# Editing a minibinder against a Marinilabilia rubra response regulator

The starting design was a helical minibinder of 72 residues, modelled against a two-component system response regulator from Marinilabilia rubra.

Target sequence: MLEKNRKAMAKRIIIVDDSESTRYVVKLALAQTDATIIEASDGTEALELFDGRKVDLLITDFNMPEMNGDELIRAVRKNDNYLETPILLLTGKEKEFSDNQLMNELRGWIKKPFIKDSFVKEVKNCLYQESLCCR

Starting binder sequence: MSEEEIKEIIRKTSLETYDIYKRLKEIAKERGWPEEKIDDLFFLLINLKHFAEEADLTSAISLAKYIIEKLQ

Here is the predicted structure of the unmutated complex.
Amino acid sequence: MLEKNRKAMAKRIIIVDDSESTRYVVKLALAQTDATIIEASDGTEALELFDGRKVDLLITDFNMPEMNGDELIRAVRKNDNYLETPILLLTGKEKEFSDNQLMNELRGWIKKPFIKDSFVKEVKNCLYQESLCCR
Amino acid sequence: MSEEEIKEIIRKTSLETYDIYKRLKEIAKERGWPEEKIDDLFFLLINLKHFAEEADLTSAISLAKYIIEKLQ
Repeated sequence: MLEKNRKAMAKRIIIVDDSESTRYVVKLALAQTDATIIEASDGTEALELFDGRKVDLLITDFNMPEMNGDELIRAVRKNDNYLETPILLLTGKEKEFSDNQLMNELRGWIKKPFIKDSFVKEVKNCLYQESLCCR
Repeated sequence: MSEEEIKEIIRKTSLETYDIYKRLKEIAKERGWPEEKIDDLFFLLINLKHFAEEADLTSAISLAKYIIEKLQ
């Protein structure tokens, strides 16, 4: 019963970034989709949003006050409800991660500054898993 | 002013965005402004350009208003 209502609902995307400008652009970029955008400005606030409800995509910055992106990702993955949730990382540096296991938790990453077109393309890939990826 | 004239003004302004970014970086160095604020402004401006090029005037106008607010 409740599952049918969830299938009829728009995609739920959580954006975690301490930059108001980034969150604003993300909302504008995704305004033409049916996605519901839920914002958090840090990892602690973001974790409250992972309360068992569906999350179709987590988009998170890496460098954040309080709880940085890798800490957030690890915390999210400790909840069995979100083991398969795609995660896109926003980063100002090219792949400067200290942990290869973190890379395995990501669907991908986007270098900042990003432009709308490339950002929307990556988001749609995460949400819909286009079938163009064949051998 | 017609919608088409608005579209053209936004498009022309956006095409010059990179030159403006370079000049803003120079001014920021002279005045000691945080480079992060200039990078943030550039991020907003390149996306304004893309919204305008796609004729998404609602988003472009919203973003332009947001930029003006941040400059205050």

The binder's third and fourth helices lay across two stretches of the target: a largely helical one from Ser19 to Gln32, and a loop running into a helix from Pro113 to Asp117. Helix 3 reached both stretches, while helix 4 rested on the first. Every structure and every effect on binding described here came from computation, not experiment.

## 1. His50 to Ile

The first candidate replaced the binder's His50, which lay against target Ile115, with isoleucine. Predicted affinity was lower than for the starting design. Ile50 only grazed target residues 114 to 116, and the binder's Asn47 lost its hydrogen bonds to the target backbone. The branched side chain probably covered this loop less well than the flat ring, despite being more hydrophobic.

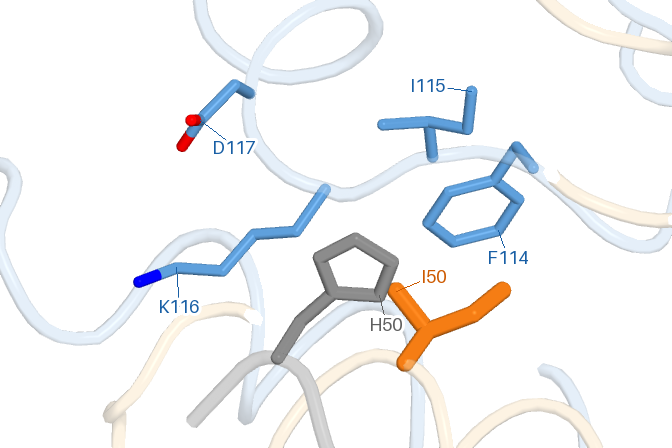
His50 to Ile beside target Phe114, Ile115 and Lys116, with the old side chain gray, the new one orange and the target blue. The close-ups each come from a single predicted structure, whose polar contacts are dashed; a bond that most other predictions lack is treated as absent in the text.

## 2. Tyr66 to Phe

Binder Tyr66, on helix 4, lay against target Glu20, Ser21 and Tyr24 and hydrogen-bonded to Glu20 and Ser21. With phenylalanine there, computed binding went up, and the candidate became the running best. Phe66 kept the packing without the hydrogen bonds. The ring seems to have been the useful part, and the hydroxyl may not have repaid the cost of leaving water.

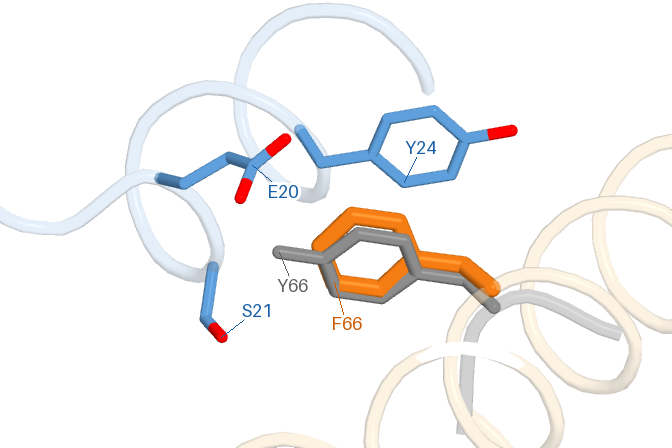
Tyr66 to Phe, with target Glu20, Ser21 and Tyr24.

## 3. Phe43 to Tyr

This edit added a hydroxyl to the binder's Phe43, which sat among target Ser21, Thr22, Val25, Pro113 and Phe114. The candidate was predicted to bind far more weakly than the running best. Tyr43 lost touch with Phe114, and the binder's Asn47 backbone bonds and His50 contact with Ile115 also disappeared. This largely nonpolar site likely had no room for the hydroxyl.

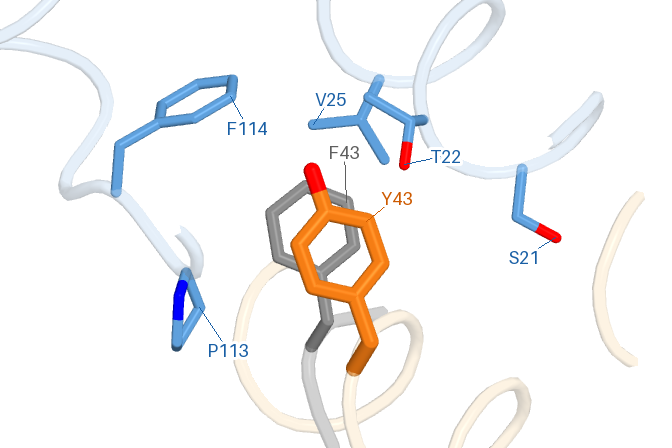
Phe43 to Tyr, with target Ser21, Thr22, Val25, Pro113 and Phe114.

## 4. Thr17 to Asp

Thr17, in binder helix 2, had no consistent contact with the target and was changed to aspartate. The candidate ranked better, so the edit was carried forward alongside Phe66. Asp17 also stayed clear of the target, leaving the gain unexplained by contacts. An effect on the binder's own fold or charge was possible.

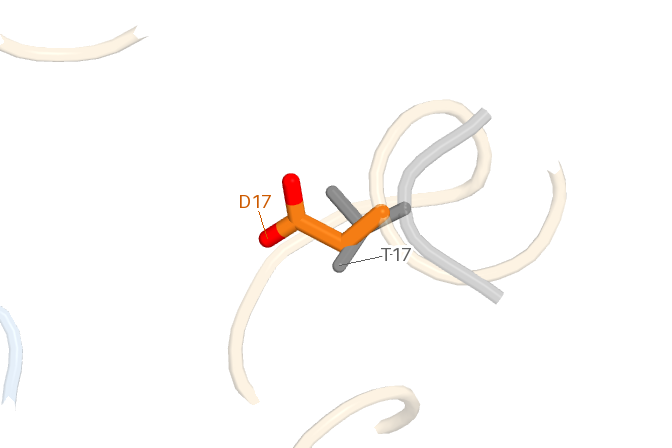
Thr17 to Asp, with no target residue near enough to draw.

## 5. Glu54 to Asp

The binder's Glu54 formed a salt bridge with target Lys116 while sitting near the like charge of Asp117. Shortening it to aspartate left predicted affinity about the same, and the running best stood. Asp54 kept the bridge and rested against Lys116, still close to Asp117. Either acid could apparently reach the flexible lysine.

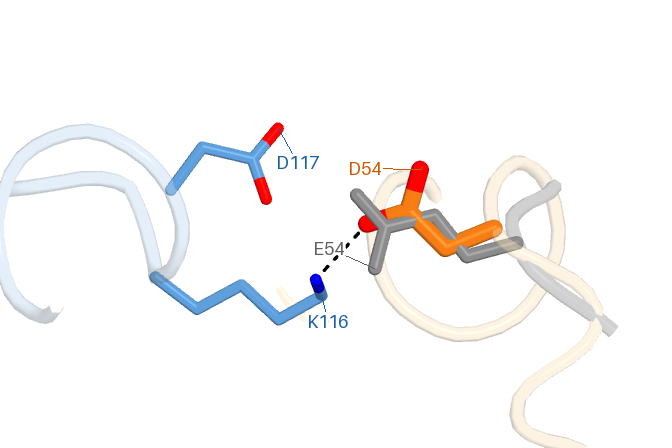
Glu54 to Asp, with target Lys116 and Asp117.

## 6. Lys70 to Leu

Lys70, on binder helix 4, only brushed target Glu20 and Ser21. When it became leucine, computed binding fell sharply. The complex could not be placed with confidence, so there were no reliable new contacts to read. A positive charge near Glu20 may have mattered more than the light contact suggested.

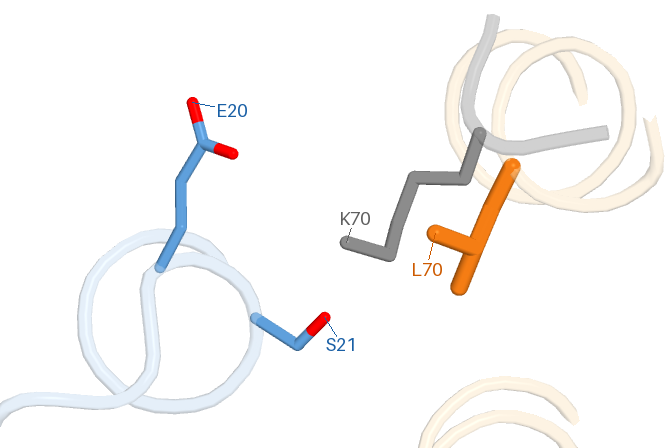
Lys70 to Leu laid onto the earlier design's pose, with target Glu20 and Ser21.

## 7. Asp40 to Ser

Serine replaced the binder's Asp40, a helix 3 residue that hydrogen-bonded to target Ser21. This candidate ranked worse than the running best. Ser40 still bonded to Ser21, so the mere presence of that bond did not account for the difference. A charged carboxylate may have been a stronger partner than a neutral hydroxyl.

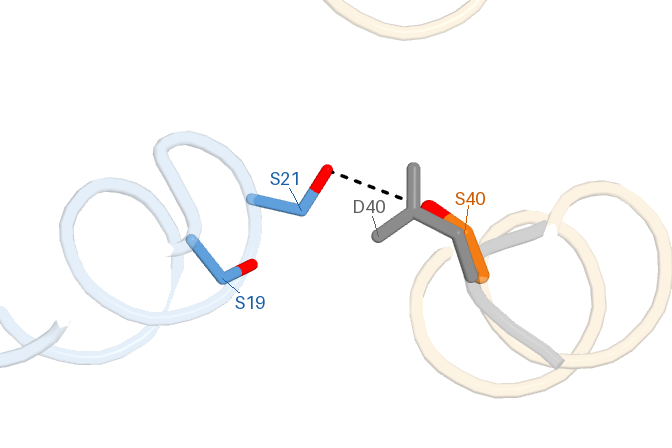
Asp40 to Ser, with target Ser19 and Ser21.

## 8. Asp40 to Glu

The same binder aspartate, with its hydrogen bond to target Ser21, was next lengthened to glutamate. Computed binding was essentially unchanged, and Asp40 stayed. Glu40 kept the bond and also leaned on Ser21, while binder Lys70 gained a salt bridge to target Glu20. The acidic group appeared to matter more than its exact reach.

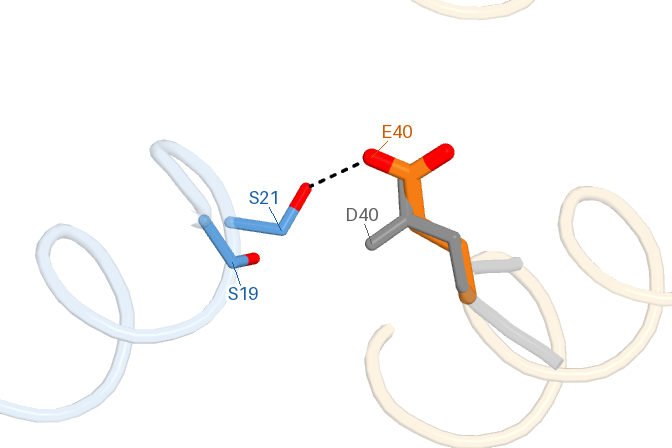
Asp40 to Glu, with target Ser19 and Ser21.

## 9. Asn47 to Ile

Binder Asn47 touched target Val25 and hydrogen-bonded to the backbone of Phe114 and Lys116. Isoleucine in its place gave much lower predicted affinity. Ile47 contacted Val25 and Pro113, but its side chain could form no hydrogen bonds, and the binder's Glu54 lost its bridge to Lys116. Nonpolar contact was probably a poor substitute for an amide that satisfied the target's exposed backbone.

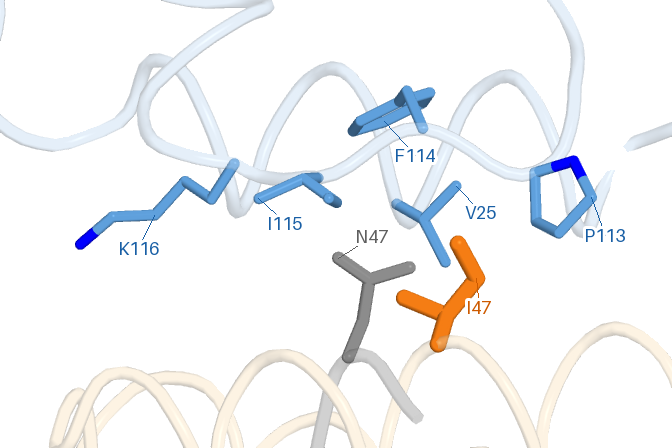
Asn47 to Ile, with target Val25 and Pro113 through Lys116.

## 10. Phe66 to Arg

Arginine was tried in place of the binder's Phe66, whose ring covered target Glu20, Ser21 and Tyr24. The candidate ranked far worse. Arg66 formed a salt bridge with Glu20 and touched Tyr24, but no longer rested on Ser21. Across the interface, the binder's Asn47 backbone bonds and Glu54 salt bridge were lost. The new charge pair apparently could not replace the fit of the ring.

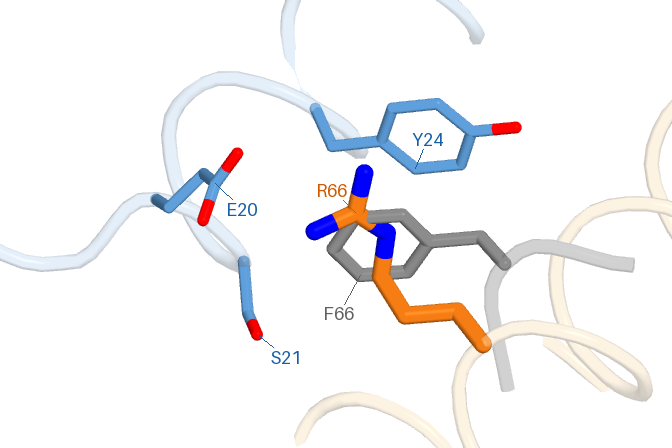
Phe66 to Arg, with target Glu20, Ser21 and Tyr24.

## 11. Phe51 to Asp

The binder's Phe51, nestled against target Leu28, Ala29 and Lys116, was changed to aspartate. Predicted affinity dropped steeply, and no dependable binding arrangement emerged. Although Lys116 offered an opposite charge nearby, the edit likely stripped the cover from a hydrophobic patch and put a carboxylate where it would be costly to bury.

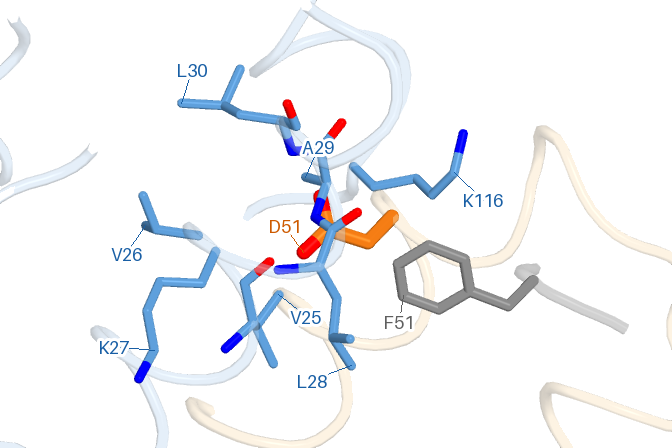
Phe51 to Asp laid onto the earlier design's pose, with target residues including Val25, Leu28, Ala29 and Lys116.

## 12. Ser59 to Trp

Ser59, on binder helix 4, made only glancing contact with target Leu28. With tryptophan there, the candidate was predicted to bind much more weakly. Trp59 lay against Leu28 and Ala31, and binder Lys70 gained a bridge to target Glu20. These added contacts did not explain the loss, though so large a ring may have strained the fit.

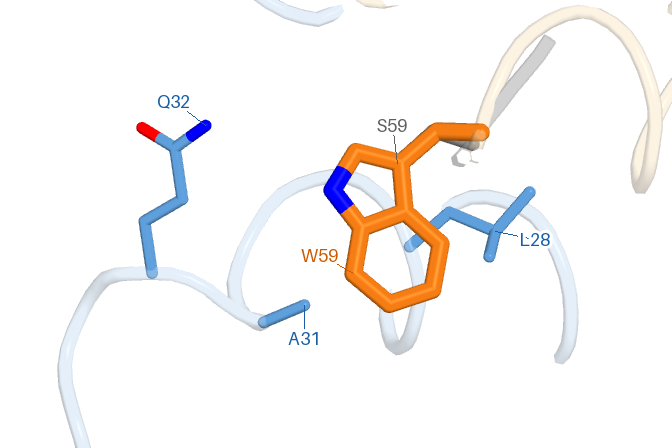
Ser59 to Trp, with target Leu28, Ala31 and Gln32.

## 13. Asp40 to Tyr

This candidate put tyrosine at binder position 40, where aspartate hydrogen-bonded to target Ser21. Computed binding went down a long way. Tyr40 scarcely reached Ser21 and made no hydrogen bond to it. Together with serine and glutamate, this suggested that the position preferred an acid, and that a bulky neutral side chain suited it less than a small one.

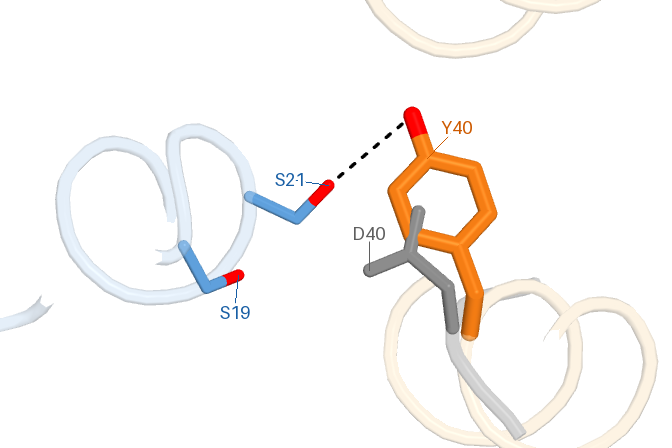
Asp40 to Tyr, with target Ser19 and Ser21.

## 14. Asp56 to Glu

Asp56, in the loop between binder helices 3 and 4, lightly touched target Gln32 and was extended to glutamate. The result ranked far worse. Glu56 made no lasting target contact and the binder shifted, separating its Phe43 from target Pro113 and its Glu54 from Lys116. Aspartate often stabilizes turns and helix starts, so the extra methylene may have disturbed the loop's shape.

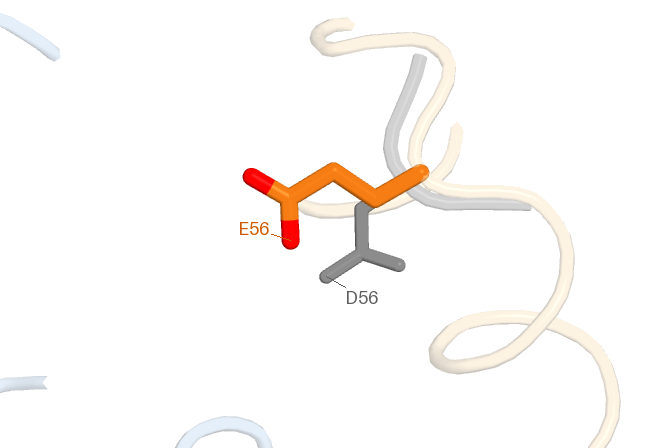
Asp56 to Glu with the old binder laid onto the new pose and no target residue near enough to draw.

## 15. Lys12 to Leu

Leucine replaced Lys12, a residue of binder helix 1 with no regular target contact. Predicted affinity was higher, and this candidate became the running best, carrying Leu12, Asp17 and Phe66. Leu12 did not engage the target either, so contacts offered no explanation. It may have acted through the binder's internal packing or net charge.

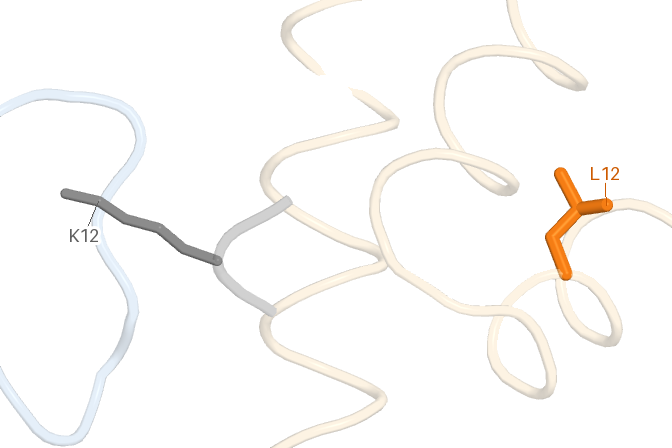
Lys12 to Leu with the old binder laid onto the new pose and no target residue near enough to draw.

## 16. Phe66 to Tyr

The binder's Phe66, lying on target Glu20, Ser21 and Tyr24, was returned to tyrosine, now with Leu12 and Asp17 present. Computed binding went down markedly. Tyr66 touched Ser21 and Tyr24 without recovering its original hydrogen bonds, and binder Asn47 lost its bonds to the target backbone. The direction agreed with candidate 2, again suggesting that the hydroxyl was a liability.

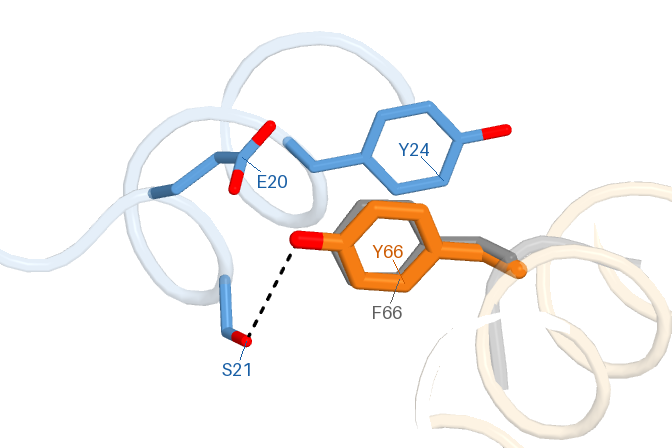
Phe66 to Tyr, with target Glu20, Ser21 and Tyr24.

## 17. Phe66 to Trp

A larger ring, tryptophan, took the place of binder Phe66 over target Glu20, Ser21 and Tyr24. This candidate was predicted to bind far more weakly. Trp66 touched the same residues, but the binder's Asn47 backbone bonds and Glu54 salt bridge vanished. Binder Asp56 paired with Lys116 instead. The extra bulk probably altered how the helices sat on the target.

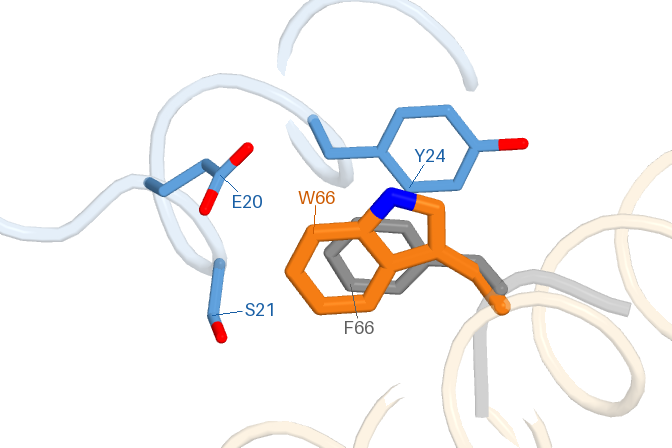
Phe66 to Trp, with target Glu20, Ser21 and Tyr24.

## 18. Phe66 to Val

Valine was substituted for binder Phe66, removing the ring that met target Glu20, Ser21 and Tyr24. Predicted affinity was much lower, and the modelled placement was too uncertain to interpret. Valine is nonpolar but short and less favorable in helices, and it likely could not span the surface that phenylalanine covered.

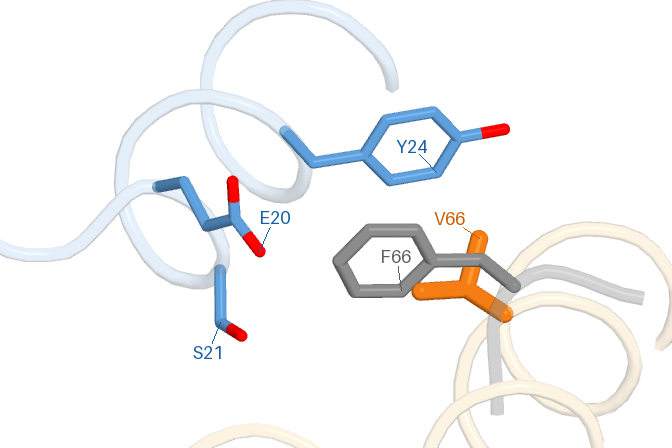
Phe66 to Val, with target Glu20, Ser21 and Tyr24.

## The final design and what the target wants

The best design overall was candidate 15, which combined Tyr66 to Phe, Thr17 to Asp and Lys12 to Leu. It ranked far better than the start and had a confidently predicted interface.

Final binder sequence: MSEEEIKEIIRLTSLEDYDIYKRLKEIAKERGWPEEKIDDLFFLLINLKHFAEEADLTSAISLAKFIIEKLQ

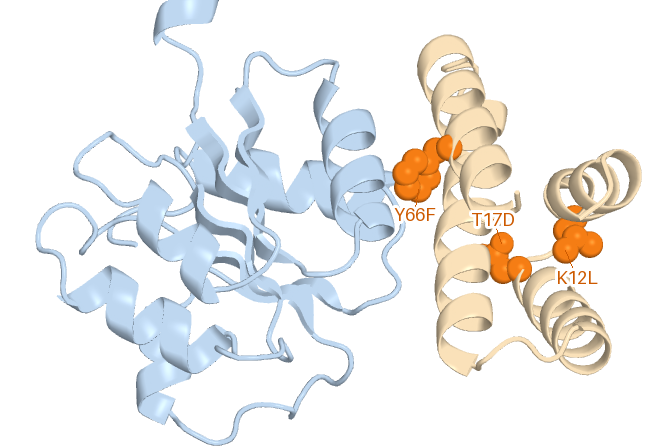
The final complex, with the target pale blue, the binder pale orange and the side chains changed from the start as orange spheres.

The predictions favored a hydrophobic interface held in register by specific polar groups. Binder Phe43 fitted between target Val25 and the Pro113–Phe114 loop, Phe51 covered Leu28 and Ala29, and Phe66 lay over Glu20, Ser21 and Tyr24. At position 66, phenylalanine beat every alternative tried. Binder Leu44, Ile46 and Leu63 added packing but were never varied.

Among the binder's polar residues, the predictions favored Asn47 facing the backbone of target Phe114 and Lys116, and every candidate seen to lose those bonds ranked worse. They also favored His50 against Ile115, an acid at 40 for Ser21, and Lys70 near Glu20. Either acid served at 54, opposite Lys116. Away from the interface, Leu12 and Asp17 improved computed binding for reasons the contacts did not reveal.

The changes to avoid, by these predictions, were hydroxyls on the rings at 43 and 66, an acid at 51, aliphatic replacements at 47, 50 and 70, bulky rings at 40 and 59, and a longer side chain at 56. New contacts did not raise predicted affinity when they came at the expense of the existing fit.